The starting design is an antibody Fv that sits against a bacterial tail assembly chaperone, with its heavy chain (HC) mostly on the helices and its light chain (LC) along an acidic strand.

Target: MEKILYIDGKPVKLKSTGAFMLRYKQQFHRDALKDLYKLQEAVEEETNEETGETVQIIKDIEALNLEIFFDMIWTLAKTANPQIPPAMEWLDTFDEFPLEEILPEALKLIMASMGSTVESKKK

Starting design: VH: QVQLQQSGAELARPGASVKLSCKASGYISELQAINWVKQRTGQGLEWIGEILVRYDLSYYNEKFKGKATLTADKSSSTAYMQLSSLTSEDSAVYFCTRVDGLPISSDRPLEYWGQGTLVTVSA VL: QAVVTQESALTTSPGETVTLTCRSSTGAVTTSNKANWVQEKPDHLFTGLIGGTSNRFPGVPARFSGSLIGDKAALTITGAQTEDEAIYFCALWYSRRFVFGGGTKLTVL

Predicted structure:
């Protein structure tokens, strides 16, 4: 699953596959599910009144764990383009990085690639 | 089926602490979150907080911060709630209920409930 | 602080359709509130019925349905049975926490 976002006027391709959790763990040595759980402190669901669709929006920027946010975005970008540099160097290529526009789209990609993996199973 | 077995009734004096347990059996999700709910006699329900058992990671209703402490033992699929500095206001039946999946990807289903633990605080 | 309001009591008869409602003090209830409906029967027997506004849990009778009606979440029992006499709680999700309504005592005569 992939999407192109325009960040700082530049086209940035983001991609998520079934390997997202493993790639994230190999790169950052953290558990992606635990980090996704932590992100919910800073986000809220909002329903579009016209379409009935729900999206995650940043409610509290101060509660947002920037490390988790940037690491997940970079993982998506690295999946789409293996040539991008390590996270800090990559982020330094942007003059602006609009968190409130990027996070909702990134979460959509991540959730879609995880499917029912994060849901309960019954015996 | 999923079953939630709670510990037995507690009788305590003001100022004491009690520790309640909730053991899940049957199918156990990697993202099992045990939620705790208070019901005072003849009253509605109050959400206390939740604990993500796999990561021993908890979140609290602000009203119960300092009163309730949630912990978990992943190996036994058991969640614990300690109530401290007990007063008569803490006399209630306490329930655990299980939610699976991440909050940002889950409908937060309150499907399975424990049988409740009666806590009585007597002067 | 959000307050969730339910009818305190409703009376119906076997075979009739009854609708319980769940209102949020913060505005219209939406799918983002992930409405849950829970049944309490005597001796503190709690059973989940509906989650995510309208998703009936496995094993829950088809006569139970959840929806949004106007600005409220709703639980509809189509063809009420005598064993449906119980207290029904709704719970609404507000980003990080559940808030429960006061419960509706349903009497089936």
């Amino acid at each position: 699953m992939e999407k192109i976002l325009y960040i700082d006027g530049k086209p940035v391709k983001l991609k998520s596959t079934g390997a997202f959790m493993l790639r994230y763990k190999q790169q950052f040595h953290r558990d992606a599910l635990k980090d996704l759980y932590k992100l919910q402190e800073a986000v809220e669901e909002e329903t579009n009144e016209e379409t009935g669709e729900t999206v995650q929006i940043i409610k509290d920027i101060e509660a947002l764990n920037l490390e988790i946010f940037f690491d997940m975005i970079w993982t998506l970008a690295k999946t789409a383009n293996p040539q991008i540099p390590p996270a800090m160097e990559w982020l330094d290529t942007f003059d602006e990085f609009p968190l409130e526009e990027i996070l909702p789209e990134a979460l959509k990609l991540i959730m879609a690639s995880m499917g029912s993996t994060v849901e309960s199973k019954k015996k | 089926q999923v079953q939630l077995q709670q510990s037995g009734a507690e009788l305590a004096r003001p100022g004491a602490s009690v520790k309640l347990s909730c053991k899940a059996s049957g199918y156990i999700s990697e993202l099992q979150a045990i939620n705790w709910v208070k019901q005072r006699t003849g009253q509605g329900l109050e959400w206390i907080g939740e604990i993500l058992v796999r990561y021993d990671l908890s979140y609290y209703n602000e009203k119960f911060k300092g009163k309730a402490t949630l912990t978990a033992d992943k190996s036994s699929s058991t969640a614990y709630m300690q109530l401290s500095s007990l007063t008569s206001e803490d006399s209630a039946v306490y329930f655990c209920t299980r939610v699976d999946g991440l909050p940002i990807s889950s409908d937060r289903p309150l499907e399975y409930w424990g049988q409740g633990t009666l806590v009585t605080v007597s002067a | 602080q959000a307050v969730v309001t339910q009818e305190s009591a409703l009376t119906t008869s076997p075979g009739e359709t009854v609708t319980l409602t769940c209102r949020s003090s913060t505005g219209a209830v939406t799918t983002s509130n992930k409405a849950n409906w829970v049944q309490e029967k005597p001796d503190h027997l709690f059973t989940g019925l509906i989650g995510g506004t309208s998703n009936r849990f496995p094993g829950v009778p088809a006569r139970f349905s959840g929806s949004l009606i106007g600005d409220k979440a709703a639980l509809t029992i189509t063809g009420a049975q005598t064993e449906d006499e119980a207290i029904y709680f709704c719970a609404l999700w507000y980003s990080r926490r559940f808030v429960f309504g006061g419960g509706t005592k349903l009497t089936v005569l």

All structures and binding changes here are computed predictions, not observations. Numbering is sequential along each chain; binder residues carry HC or LC, and unprefixed residues are the target's.

HC L102 and HC I104 in CDR-H3 cover a largely hydrophobic patch including L36, Y37 and M111. CDR-H2 gathers around K34 and Y37, while LC K34 forms a salt bridge with E45. Each round mutates the incumbent, the best design so far.

Round 1 tries HC L31M+L52F+L102F+I104K, and predicted binding is greatly weakened. The leucines lay against L33, L36, Y37 and V118, and the variant has no reliable placement. Extra bulk or a charge near the hydrophobic patch could be responsible, but neither is isolated.

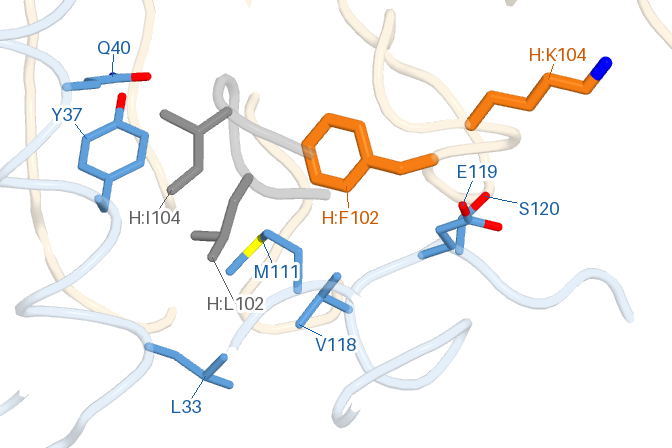
HC I104K+L102F laid onto the incumbent's pose near L33, Y37, M111 and V118, with old side chains gray, new ones orange and target residues blue. These views use one predicted model apiece and draw its polar contacts as dashes; the text counts only contacts that most of the models share.

Round 2 brings HC Y55R+Y59F with LC P58A; the binder is expected to bind less readily. HC Y55 hydrogen-bonded to D31, HC Y59 rested on Y37 and E41, and LC P58 had no consistent contact. The new pose is too uncertain to apportion the loss.

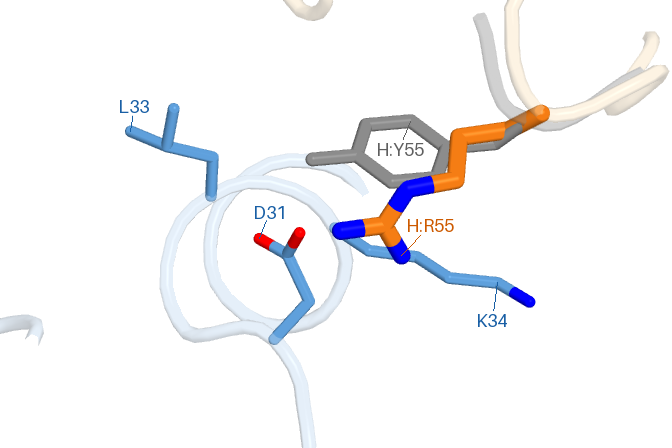
HC Y55R laid onto the incumbent's pose beside D31, L33 and K34.

In round 3, HC S29Q+E50S+Y55D+G101Y is predicted to be strongly unfavorable. No dependable pose emerges. The side chains that hydrogen-bonded to Y37 and D31 are replaced, and an aspartate facing D31 may add repulsion.

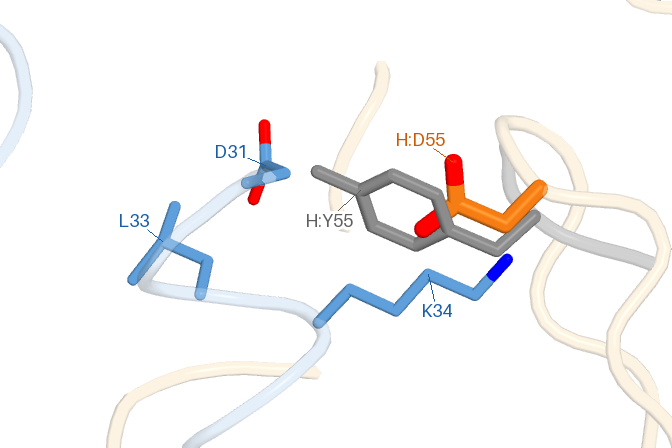
HC Y55D beside D31, L33 and K34.

Round 4 tries HC L102G, and modelled binding weakens relative to the incumbent. Glycine makes a backbone hydrogen bond with V118 but gives up the leucine's packing against L36, Y37 and V118, apparently a poor trade.

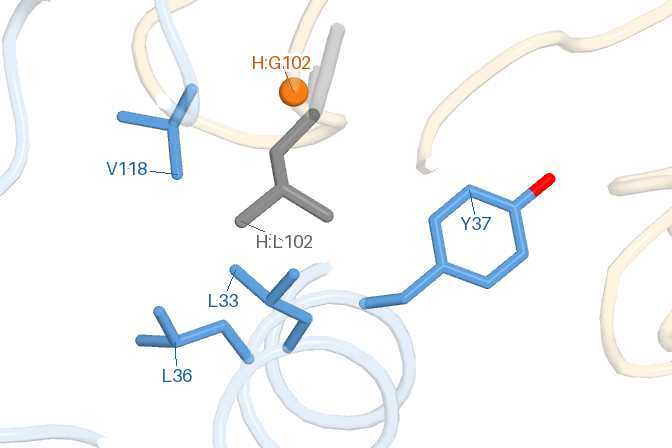
HC L102G among L33, L36, Y37 and V118.

Round 5 brings HC L31S+V99T+I104P+S105G; the binder is predicted to bind about as before. HC P104 keeps the isoleucine's contacts and adds V43, while HC S31 trades hydrophobic packing for a hydrogen bond to the T117 backbone. HC G105 loses the serine's packing, and HC T99 stays off the target. Gains and losses may cancel, and the starting design remains the incumbent.

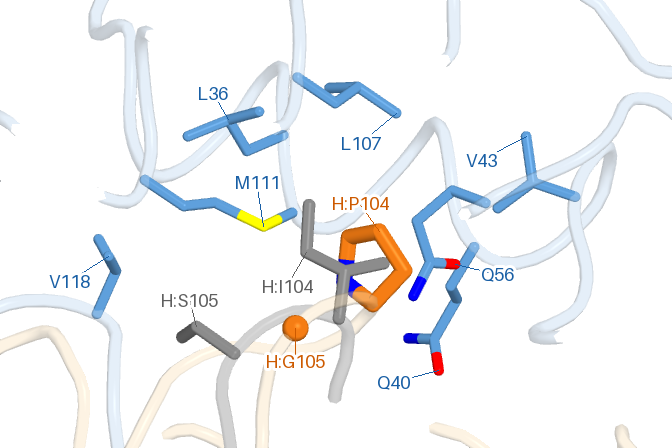
HC I104P+S105G near L36, Q40, V43, Q56 and M111.

In round 6, HC Y59L is computed to be unfavorable. The tyrosine lay against Y37 and E41, and without it the pose is uncertain. Leucine may be a poor substitute for a flat ring here.

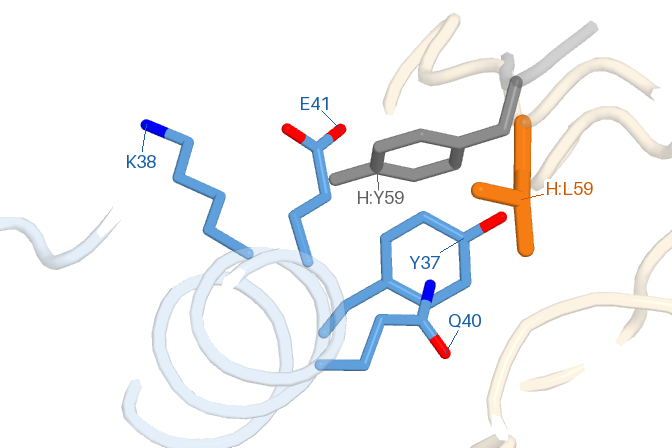
HC Y59L beside Y37, K38, Q40 and E41.

Round 7 tries HC A33L, and predicted binding improves. The alanine had no stable contact, and the leucine only grazes Y37, so the benefit may come indirectly through CDR-H3. There HC I104 gains L39 and V43, while HC L102 leaves L36 and Y37 and hydrogen-bonds through its backbone to E119. The mutation is carried forward.

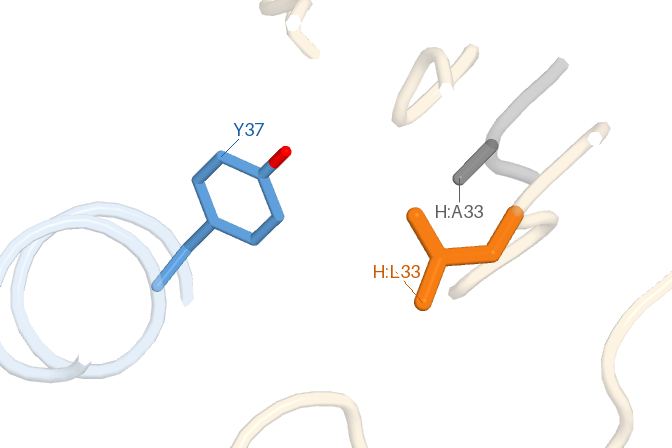
HC A33L beside Y37.

Round 8 brings HC P103F with LC T30R+S95Y; the binder is expected to bind more readily. Where proline met only Y37, HC F103 spans L36, Y37 and Q40. LC R30 forms a salt bridge with E49 from a previously idle position. LC Y95 replaces the serine's hydrogen bond to E44 with one to the E41 backbone, and leans on E44 and K59. Any of these could help, and all three are kept.

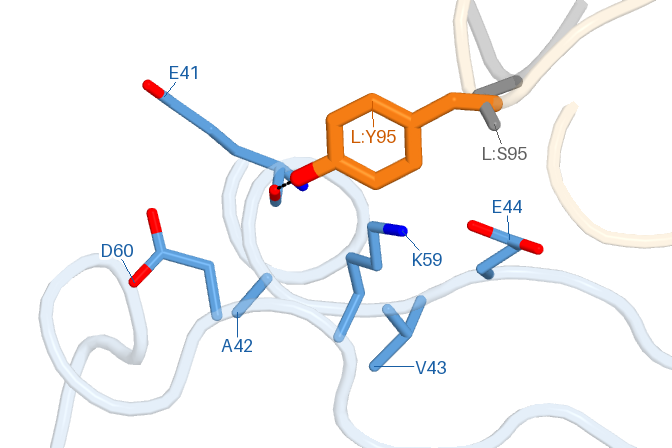
LC S95Y near E41, E44 and K59.

In round 9, HC R54E+F103P with LC R30T is predicted to be unfavorable. The reversions remove the ring's reach to L36 and Q40 and the E49 salt bridge. They are the likelier causes, since HC position 54 makes no regular contact with either side chain.

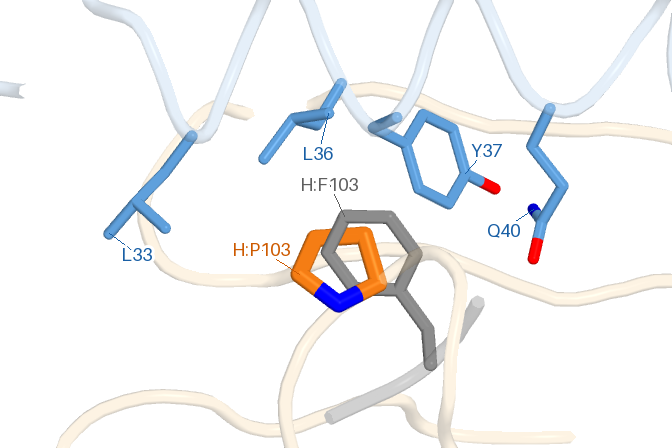
HC F103P among L33, L36, Y37 and Q40.

Round 10 tries HC F103M with LC R30H+Y95Q+R96T, and modelled binding weakens sharply. The variant cannot be placed with confidence. Both aromatic rings go, along with the arginines that engaged E49 and Y37, and their separate costs are unknown.

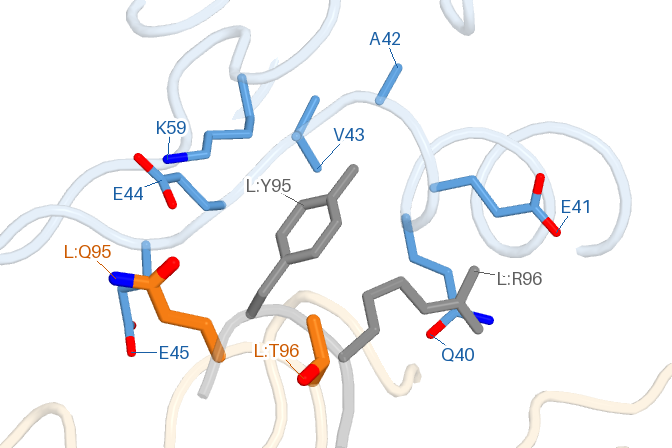
LC Y95Q+R96T near Q40, E41, E44 and K59.

Round 11 brings HC S105G; the binder is predicted to bind more readily. The serine by now only brushed M111, and glycine just skims E45, Q56 and M111. LC S32 gains a hydrogen bond to T47, while HC I104 loses its backbone bond to Q56. These contacts explain little, though glycine may let the loop settle more comfortably. It joins the incumbent.

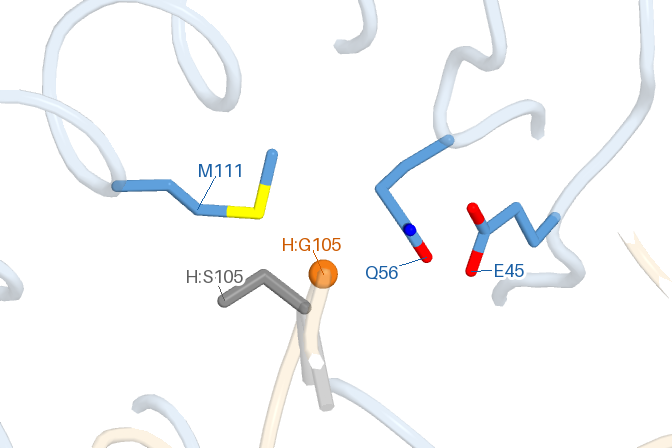
HC S105G near E45, Q56 and M111.

In round 12, HC F103S is computed to be unfavorable. Serine hydrogen-bonds to Q40 but abandons the ring's coverage of L33, L36 and Y37. This single mutation suggests that broad nonpolar contact matters here, consistent with the proline result.

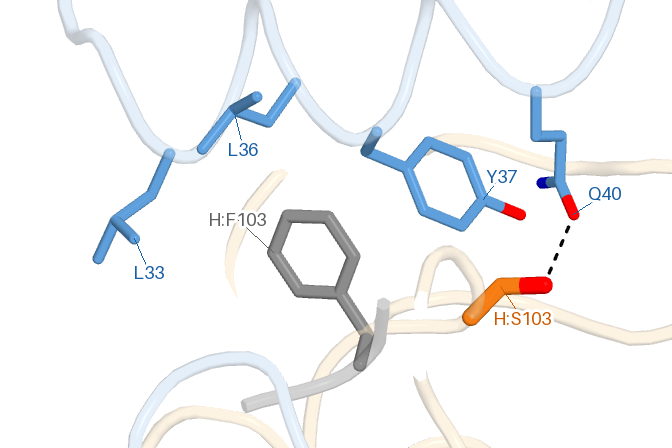
HC F103S among L33, L36, Y37 and Q40.

Round 13 tries LC T31N, and predicted binding is essentially unchanged. A hydrogen bond to T47 gives way to one with the G52 backbone, seemingly an even exchange. The incumbent stays.

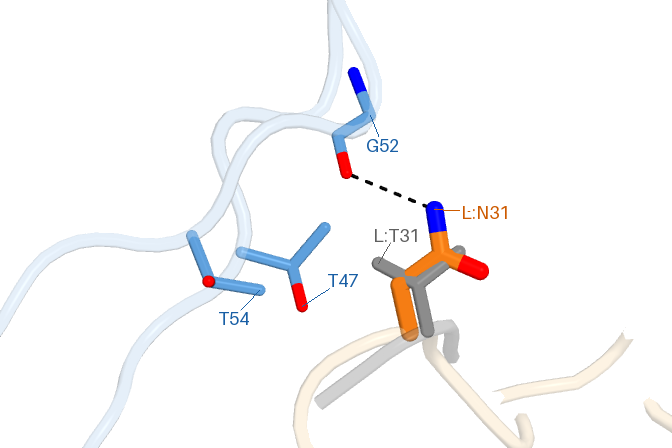
LC T31N near T47, G52 and T54.

Round 14 brings HC L31A+Q32L+R54E with LC T31N; the binder is expected to bind more readily. HC A31 largely withdraws from L33 and V118, HC positions 32 and 54 remain without steady contacts, and LC N31 again reaches G52. Elsewhere HC L102 regains L36, and HC Y55 loses its hydrogen bond to D31. LC T31N was neutral alone, so the HC mutations probably contribute, but the contacts do not show how. All four are kept.

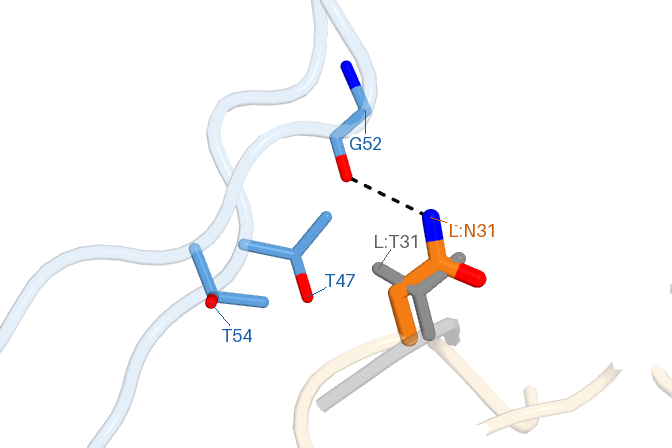
LC T31N with T47, G52 and T54.

In round 15, HC Y27F+E30S+I104L with LC Y95P is predicted to be strongly unfavorable. HC L104 retains the isoleucine's contacts and adds Q40, and HC Y27 was already marginal. The likelier costs lie with HC S30, which loses L33 and a salt bridge to K121, and LC P95, which releases E41 and K59.

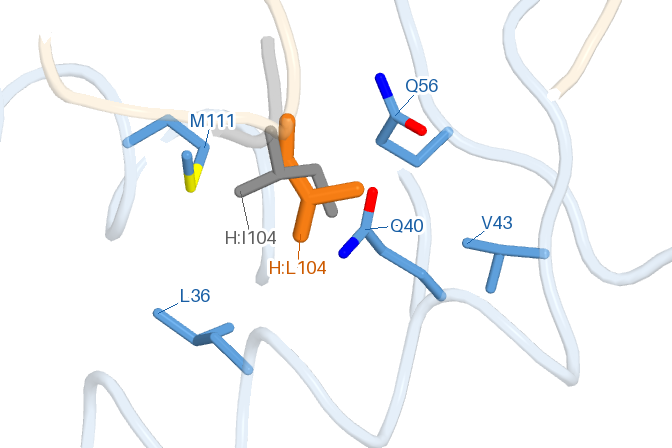
HC I104L near L36, Q40, Q56 and M111.

Round 16 tries HC G105S, and modelled binding weakens relative to the incumbent. Serine fits more closely against M111 than glycine did, and the HC I104 backbone bond to Q56 returns. Added contacts do not explain a loss, so loop conformation is again a plausible cause.

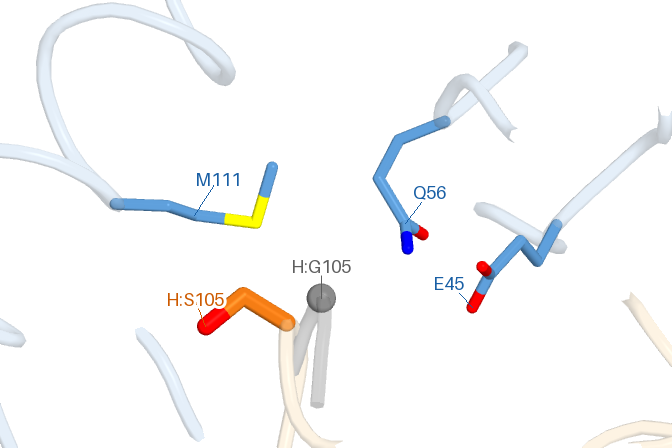
HC G105S near E45, Q56 and M111.

Round 17 brings HC I104P; the binder is predicted to bind far less readily. Proline meets Q40 and L107 instead of L36, Q56 and M111. HC L102 also loses L36, and LC R96 its hydrogen bond to Y37. The same proline kept the isoleucine's contacts in round 5, so its effect seems to depend on the surrounding sequence.

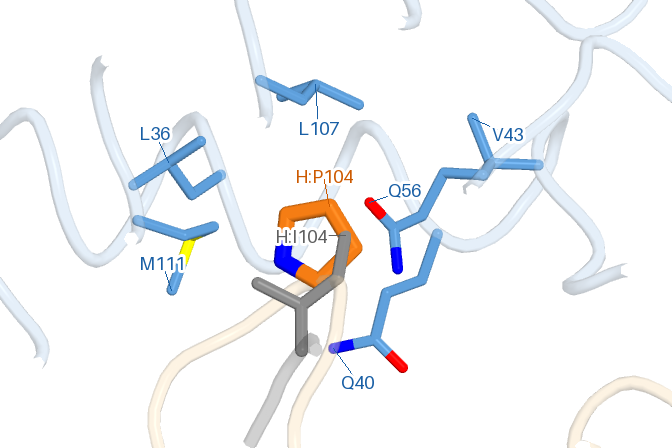
HC I104P near L36, Q40, Q56, L107 and M111.

The best design is the incumbent from round 14, predicted to bind far better than the start. It carries HC L31A+Q32L+A33L+R54E+P103F+S105G and LC T30R+T31N+S95Y, and its interface is confidently modelled.

Final design: VH: QVQLQQSGAELARPGASVKLSCKASGYISEALLINWVKQRTGQGLEWIGEILVEYDLSYYNEKFKGKATLTADKSSSTAYMQLSSLTSEDSAVYFCTRVDGLFIGSDRPLEYWGQGTLVTVSA VL: QAVVTQESALTTSPGETVTLTCRSSTGAVRNSNKANWVQEKPDHLFTGLIGGTSNRFPGVPARFSGSLIGDKAALTITGAQTEDEAIYFCALWYYRRFVFGGGTKLTVL

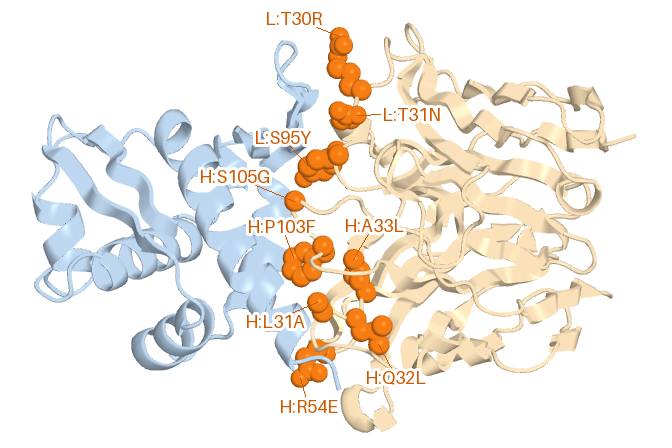
The final complex, with the target pale blue, the binder pale orange and side chains that differ from the start as orange spheres.

Against this target, the predictions favor a hydrophobic CDR-H3 tip over L33, L36, Y37 and M111: leucine at HC 102, an aromatic ring at HC 103 and isoleucine at HC 104, followed by glycine at HC 105. Nearby, they prefer leucine to alanine at HC 33 and tyrosine to leucine at HC 59.

Around that core, the favored design matches charges, pairing LC R30 with E49, LC K34 with E45, LC R96 with E41, HC E30 with K121 and HC D100 with K122. HC Y55 and LC Y95 add aromatic packing, and HC E50 hydrogen-bonds to Y37, although none of these surrounding residues is tested alone. The predictions argue against shrinking HC 102 or HC 103, placing proline at HC 104 in the final background, or stripping several charged and aromatic contacts at once. An added hydrogen bond does not make up for lost packing at the CDR-H3 tip.